# Interface chemistry of a nanobody designed against ribosome-binding factor A

An arginine at the end of a helix marked the site on bacterial ribosome-binding factor A, offering a charged tip, an aliphatic stem and an accessible backbone. Helical leucines lay on one side of it and a largely polar loop on the other.

Target sequence: MAARPMHANPDLAGIWEKPRRRPARVADTIKTEIALLLLRKIKDPRLTQVTITNVSVTDDLAMARVFYSVYEDAAAEEAGQGLLKATGFIRSHLAHVLSMRHVPKLLFLYDESLRRQADMERLFHEIEQEDGSKTD

Starting nanobody: QVQLQESGGGLVQPGGSLRLSCAASGFTDNDYAMRWYRQAPGEEREFVAFINSEGDITNYADSVKGRFTISRDNGKNTLYLQMNSLKPEDTAVYFCVATILFAGPSWGQGTQVTVSS

Predicted structure:
């Protein structure tokens, strides 16, 4: 049973299988490469809690919105300062990896998702201890 | 699923040494950074040491610099903290922490270090 659109639709099949747009590919690369830099190369201790959660790039490739989060909310301001300090280093690396003369400008935006997730896990642990089913 | 298990804690006299280990399992590659934190009773957690995924970049809190050495053996997926010239102020529960791509940190359960006469 053939369920896929065809070229009786061949053109539609081609449209469905087109490569992702270049801004999306650039965003994926930026996300991965910044995350790897944080694990491999960055010396700034303010960045040890940083997780890159999402990256989006404008259609003209001029700007990348880089969303990040930290485990402890108190570290968020210092992490932002560390990312600003590291921007030149990060952009230099991206220029090499992306083979671009003008890499996107990086805008780091705080994302509270990891902190909210940690709060829920802490609440869940407290509920388990009240039931007497788990001790640490 | 990532799991971390610390060992090597115990009671030691001032000036003594201990070596902590953190066994890591559930990783599919070596792309994770590792840290040691410590928490004394009634205190907030304190950063102790950091090592990157390659093992060639380290950072230390000022209070332990020159006395503690962080290292890792990626062949054994094990993190170490060599603690020399221990002081009563180093008494705490020590936690290892791993950071991987796109996820928040994973923490061990901690191991107690007590420096007392």
């Amino acid at each position: 049973m053939a369920a896929r659109p065809m070229h009786a639709n061949p053109d539609l099949a081609g449209i469905w299988e087109k490569p992702r747009r270049r801004p999306a590919r650039v965003a994926d690369t930026i996300k991965t490469e910044i995350a790897l830099l944080l694990l491999r190369k960055i010396k700034d201790p303010r960045l040890t809690q940083v997780t890159i959660t999402n990256v989006s790039v404008t259609d003209d490739l001029a700007m990348a919105r880089v969303f990040y989060s930290v485990y402890e909310d108190a570290a968020a301001e210092e992490a932002g300062q560390g990312l600003l300090k590291a921007t030149g280093f990060i952009r230099s690396h991206l220029a090499h990896v992306l083979s671009m003369r003008h890499v996107p400008k990086l805008l780091f935006l705080y994302d509270e998702s990891l902190r909210r997730q940690a709060d829920m896990e802490r609440l869940f642990h407290e509920i388990e201890q009240e039931d007497g089913s788990k001790t640490d | 699923q990532v799991q971390l298990q610390e060992s090597g804690g115990g009671l030691v006299q001032p000036g003594g040494s201990l070596r902590l280990s953190c066994a890591a399992s559930g990783f599919t590659d070596n792309d994770y950074a590792m840290r040691w934190y410590r928490q004394a009773p009634g205190e907030e957690r304190e950063f102790v040491a950091f090592i990157n995924s390659e093992g060639d970049i380290t950072n230390y809190a000022d209070s332990v610099k020159g006395r503690f050495t962080i290292s890792r053996d990626n062949g054994k997926n094990t993190l170490y903290l060599q603690m020399n010239s221990l002081k009563p102020e180093d008494t705490a529960v020590y936690f290892c922490v791993a950071t991987i791509l796109f996820a928040g940190p994973s923490w061990g359960q901690g191991t107690q270090v007590t420096v007392s006469s």

Numbering ran sequentially along each chain and followed no antibody scheme. All structures were predicted, and binding outcomes were computed from their interfaces rather than measured.

Initially, binder D31 formed a salt bridge with that arginine, R40, while binder N52, S53 and R35 hydrogen-bonded to the target backbone at R40, L39 and T48, respectively. CDR3 rested against the helix and target Y71. Each candidate was made from the template, the best design up to that point, and all mutations were in the binder.

## 1. D31->Y and F102->M

Combining D31->Y in CDR1 with F102->M in CDR3 left computed binding about the same. Tyrosine exchanged the salt bridge for packing against target L36 and R40, while methionine kept only T32 of the phenylalanine's partners, K31, T32 and A35. New packing may have offset these losses. The template was unchanged.

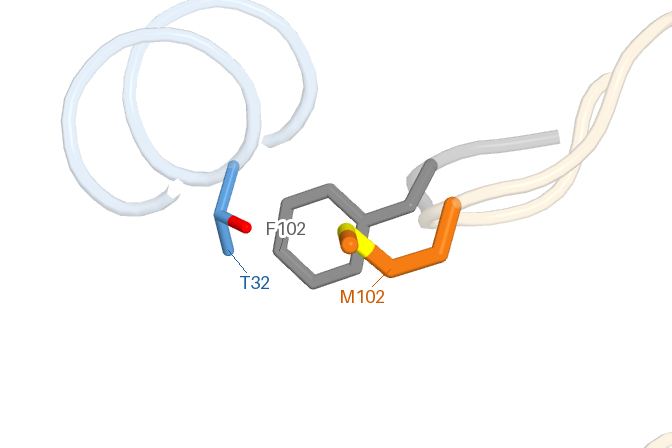
F102->M near target T32, with the old binder laid onto the new pose; close-ups show old side chains in gray, new ones in orange and target residues in blue. Dashes in these pictures mark polar contacts in a single prediction; the description keeps to bonds found in a majority of the models.

## 2. Y32->R and D56->Y

The calculation was indifferent to Y32->R in CDR1 with D56->Y in CDR2, and neither was kept. Both residues at position 32 merely grazed target L39. Binder Y56 hydrogen-bonded to the backbone of target R40, which the aspartate had only brushed, without evident net benefit.

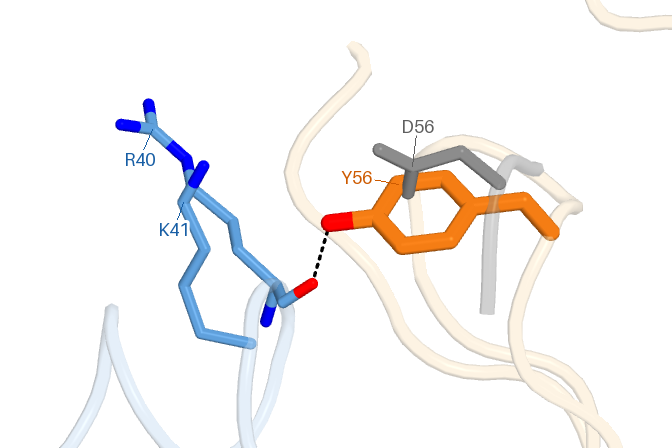
D56->Y beside target R40 and K41.

## 3. S53->H and F102->R

The candidate carrying S53->H in CDR2 and F102->R ranked about level with the template, which stayed. Histidine preserved the backbone-to-backbone bond with target L39 but lost serine's other contacts there, leaning on R40 instead. Arginine replaced nonpolar contacts with a salt bridge to target D28 and a hydrogen bond to T32. Polar groups must shed water to pair, which may have limited the gain.

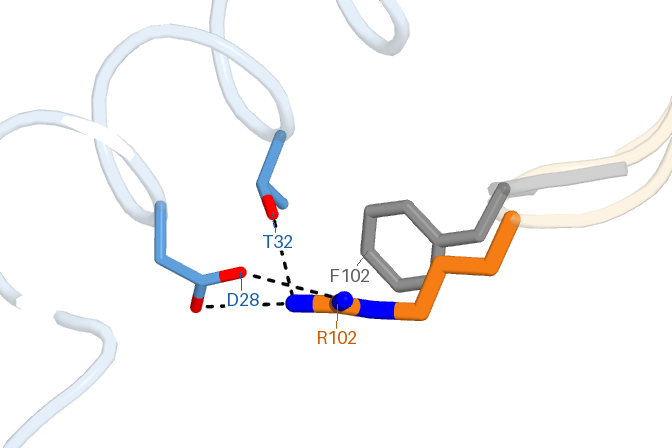
F102->R with target D28 and T32, the old binder superimposed on the new pose.

## 4. E54->L and I57->F

Computed binding went up with E54->L and I57->F, both in CDR2. Leucine lay against target R40, which glutamate had scarcely reached, and phenylalanine covered target K43, D44 and P45, where isoleucine had met K41 and K43. The pose shifted, and binder D56 gained a salt bridge to K43. Both new side chains plausibly suited the hydrocarbon parts of this charged surface, although their contributions were not separated. This candidate became the template.

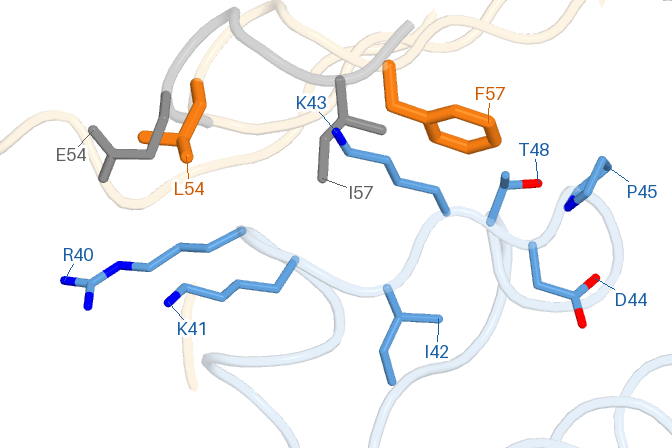
I57->F and E54->L against target R40 through P45 and T48.

## 5. D29->F and L54->D

D29->F in CDR1 with L54->D was strongly disfavored by the calculation and was discarded. No reliable pose emerged, so only the earlier contacts could be interpreted. Binder D29 had lacked a steady partner, whereas L54 had rested on target R40. A short aspartate may have been unable to replace that packing despite its complementary charge, but F29 could also have been responsible.

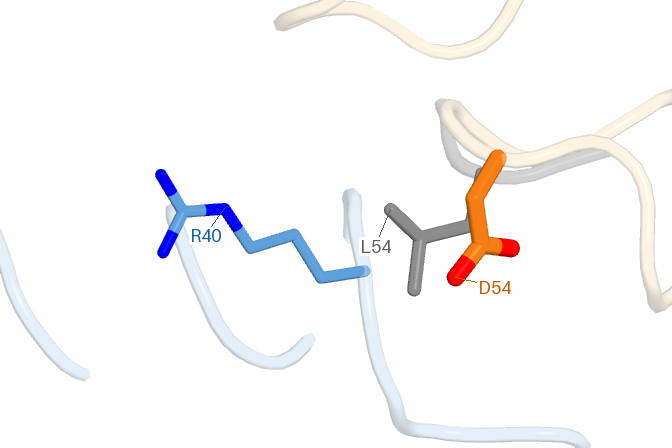
L54->D near target R40, with the variant placed on the template's pose.

## 6. N52->G, D56->T and F102->A

Together, N52->G, D56->T and F102->A ranked far lower and were dropped. The replaced residues had supplied a hydrogen bond to the target's R40 backbone, the K43 salt bridge and packing on T32, respectively. The complex could not be modelled with confidence, perhaps because several supports were removed at once.

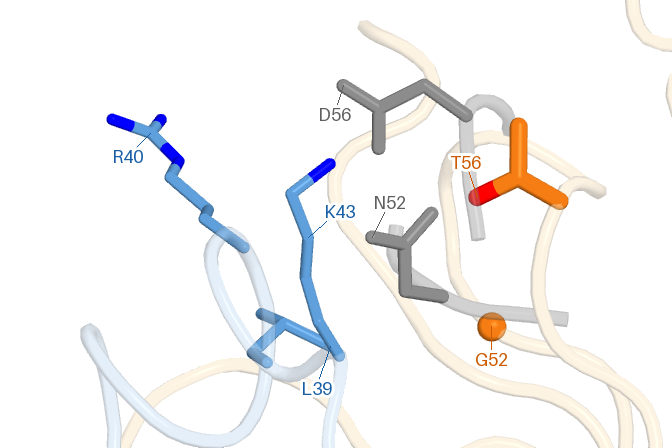
N52->G and D56->T with target L39, R40 and K43.

## 7. F50->I and F102->S

With F50->I in CDR2 and F102->S, computed binding went down sharply, and the template stood. The rings had contacted target T48 and T32, respectively, and the new pose was uncertain. A branched isoleucine might not reproduce a flat aromatic face against T48, though that mutation was not tested alone.

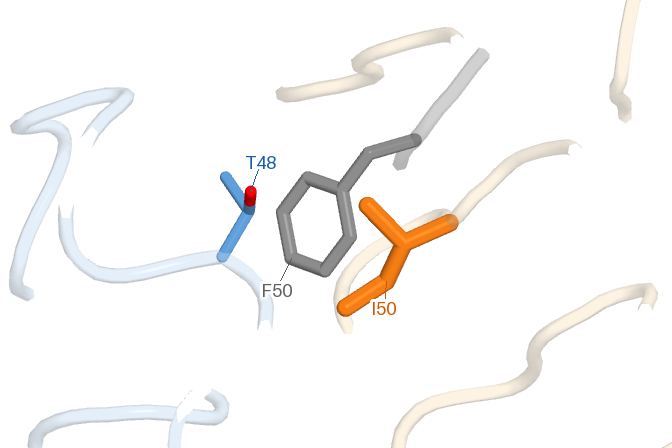
F50->I beside target T48.

## 8. I100->S and A103->G

The CDR3 pair I100->S and A103->G was computed to be favorable and entered the template. Neither original residue had touched the target consistently. Serine only skimmed target L39, glycine found no steady partner, and binder F102 lost its packing on target T32. The contacts did not explain the gain; altered loop conformation was one possibility.

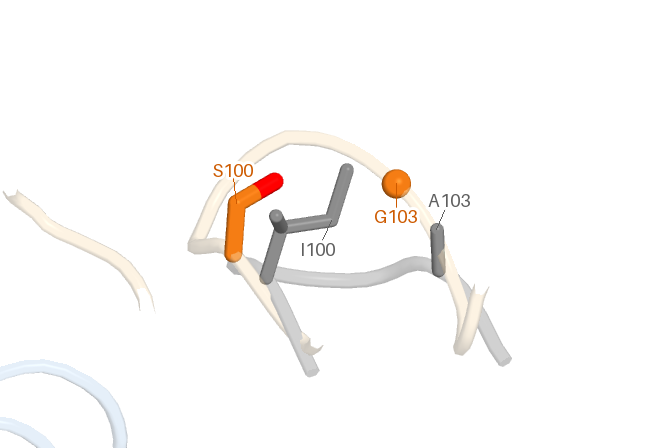
I100->S and A103->G, with no target residue near enough to be drawn.

## 9. F57->W and T99->A

F57->W with T99->A in CDR3 ranked lower and was not retained. Tryptophan met the same target residues as phenylalanine, now K43, D44, P45 and T48, but binder D56 lost its salt bridge to K43. Position 99 remained at the fringe of target L39. The larger ring may have disturbed the neighboring ion pair, although an effect of alanine was not excluded.

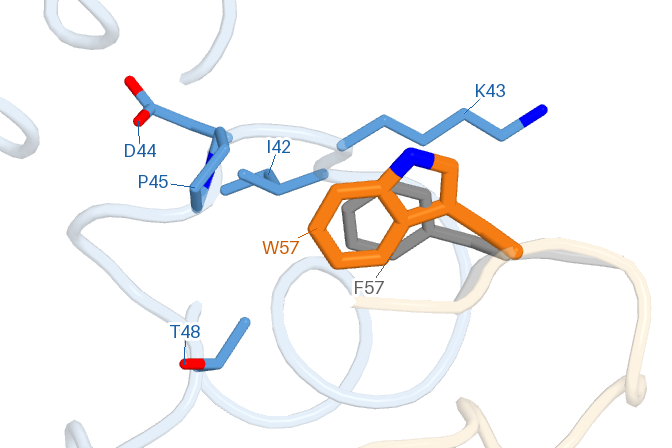
F57->W among target I42 through P45 and T48, the old binder overlaid on the new pose.

## 10. A33->Y and L101->M

The calculation heavily disfavored A33->Y in CDR1 with L101->M in CDR3, leaving the template in place. Alanine had lightly touched target L39, and leucine had spanned T32, A35, L36 and L39 on the helix. Without a dependable pose, crowding by tyrosine and a poorer fit of methionine both remained conjectures.

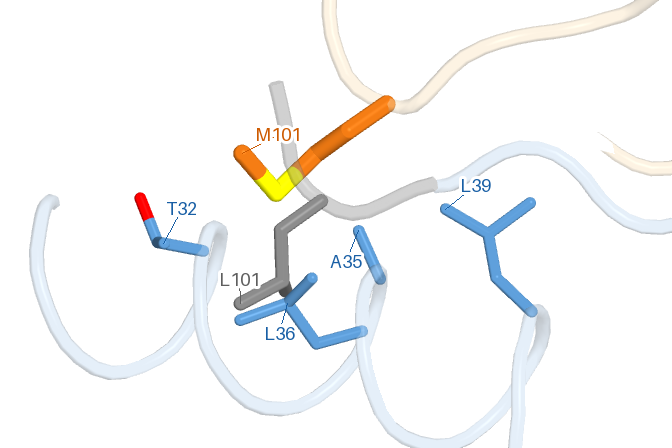
L101->M facing target T32, A35, L36 and L39.

## 11. D29->F, F57->I and T99->I

The combination of D29->F, F57->I and T99->I was computed to be highly unfavorable and was set aside. Of the replaced residues, only F57 had made substantial contact, across target K43, D44, P45 and T48. Losing its ring was a plausible cause, but no pose was established, and D29->F had also appeared in candidate 5.

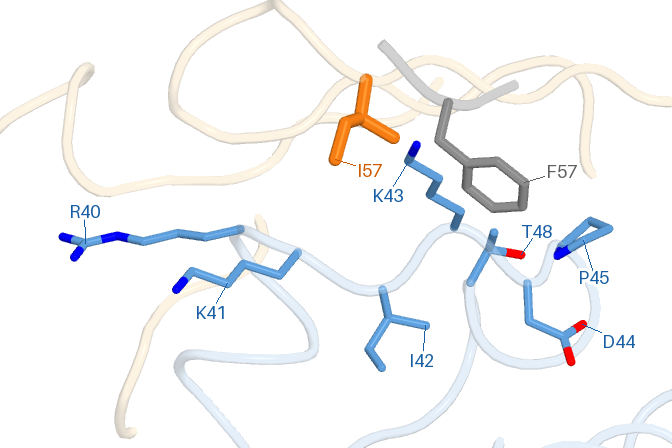
F57->I with target R40 through P45 and T48.

## 12. D31->Q, A33->F and F57->Q

Computed binding fell steeply with D31->Q, A33->F and F57->Q, none of which was kept. They removed the charge paired with target R40, added bulk beside L39 and took the ring away from the loop around P45. Any of these might have mattered, and the binder could not be placed reliably.

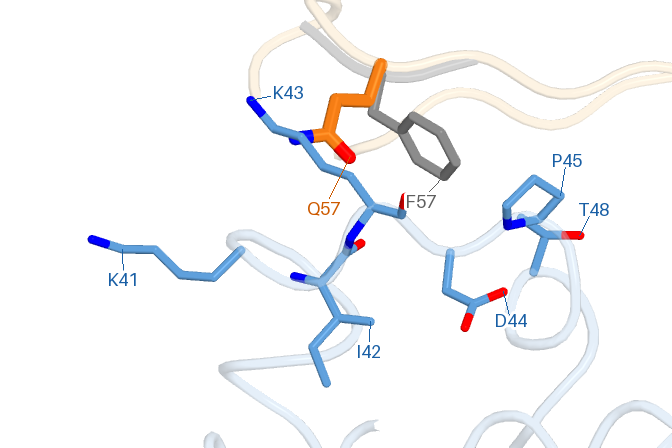
F57->Q near target K41 through P45 and T48, with the variant set on the template's pose.

## 13. A33->Y and F57->S

Pairing A33->Y with F57->S gave a candidate that ranked far lower and was discarded. Its pose was unresolved, but serine was probably too small to cover the target loop as phenylalanine had. Every large residue tried at binder position 33 accompanied a steep decline, suggesting little room near target L39, though none was tested alone.

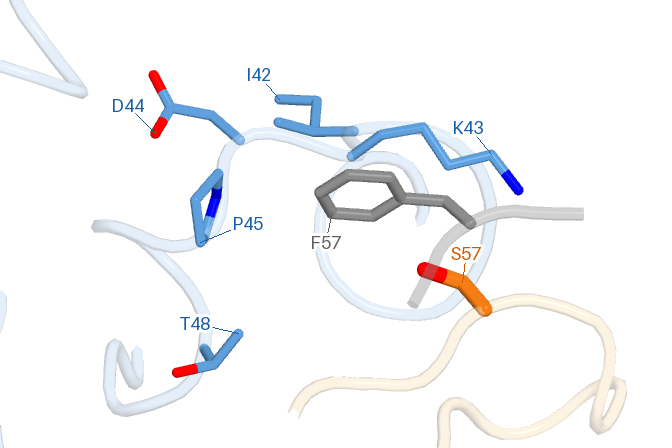
F57->S beside target I42 through P45 and T48.

## 14. N59->S, L101->V and P105->L

N59->S in CDR2, with L101->V and P105->L in CDR3, was favored by the calculation, and all three joined the template. Serine kept contact with target P45 but gave up asparagine's hydrogen bonds to P45 and T48. Valine retained target T32 and L36 while releasing A35 and L39. Leucine reached target Y71 and L114, where the template's proline had made no steady contact. This new hydrophobic packing may have outweighed the losses.

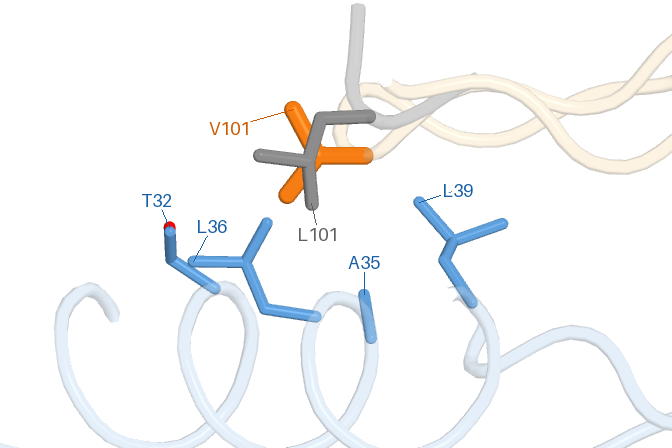
L101->V facing target T32, A35, L36 and L39.

## 15. R35->A and G103->I

R35->A in CDR1 with G103->I sent computed binding far down, so the template was retained. Arginine had hydrogen-bonded to the target's T48 backbone, and glycine had just reached T51. No trustworthy pose remained; the missing hydrogen bond or a branched residue within CDR3 could have accounted for the decline.

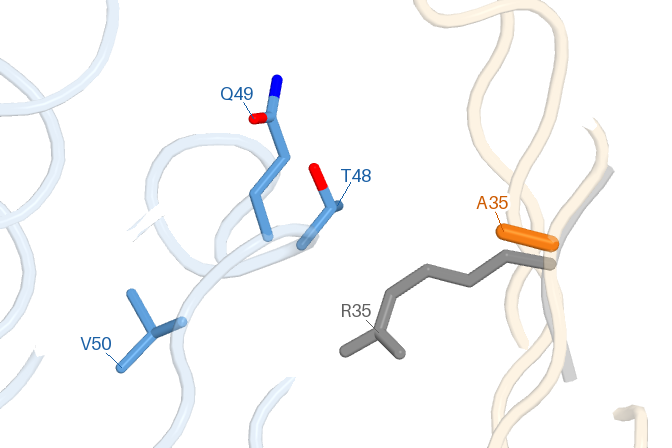
R35->A near target T48, Q49 and V50.

## 16. T58->K and T99->I

T58->K in CDR2 with T99->I was computed to be roughly neutral and was not adopted. Position 58 still had no consistent target partner, and position 99 stayed marginal to target L39. Binder R35 gained packing on target Q49 while binder L105 lost Y71, changes that may have cancelled out.

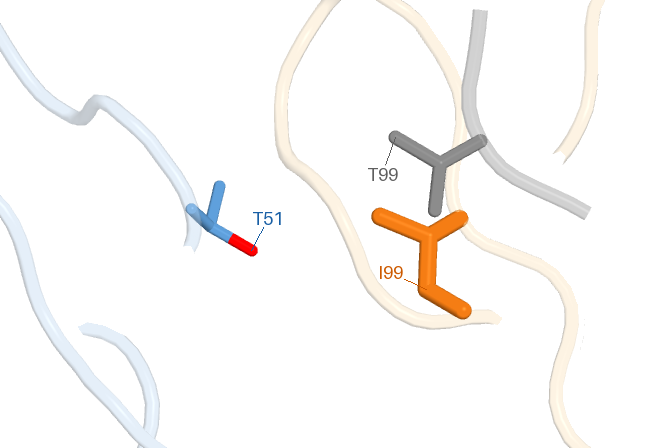
T99->I beside target T51.

## The resulting design and the preferences of the site

Candidate 14 was the best design and ranked far higher than the start in predicted binding. It carried E54->L, I57->F, N59->S, I100->S, L101->V, A103->G and P105->L, and its interface was modelled with confidence.

Final sequence: QVQLQESGGGLVQPGGSLRLSCAASGFTDNDYAMRWYRQAPGEEREFVAFINSLGDFTSYADSVKGRFTISRDNGKNTLYLQMNSLKPEDTAVYFCVATSVFGGLSWGQGTQVTVSS

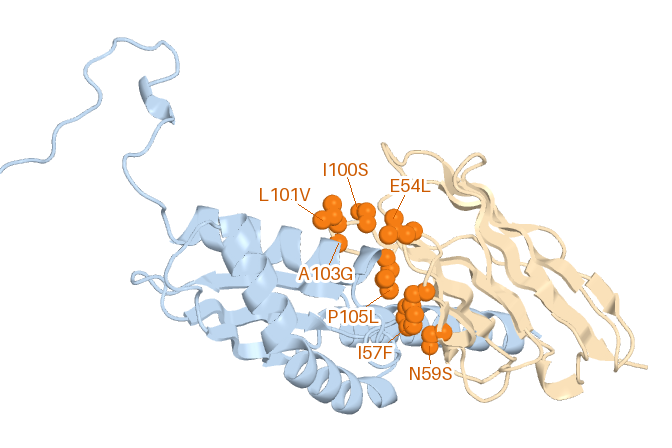
The final complex, with the target in pale blue, the binder in pale orange and side chains differing from the start as orange spheres.

The predictions favored nonpolar packing around retained polar anchors. Acidic binder residues D31 and D56 paired with target R40 and K43, while binder R35, N52 and S53 hydrogen-bonded to the target backbone. Around them, the preferred binder placed leucine at 54 against R40, phenylalanine at 50 against T48, and phenylalanine at 57 over K43 through P45. Its aliphatic V101 met the target helix, and L105 met Y71 and L114. Binder framework residues Y37, R45 and W107 also gathered around Y71.

Small residues at binder positions 33, 59, 100 and 103 accompanied the best result, whereas position 102 accepted methionine or arginine in the starting background. The calculation disfavored candidates that added bulk at 33 or 103, replaced F50 or F57, put aspartate at 54 or phenylalanine at 29, or removed the R35 or N52 side chains. Because mutations always came in groups, these single-position preferences remained inferences.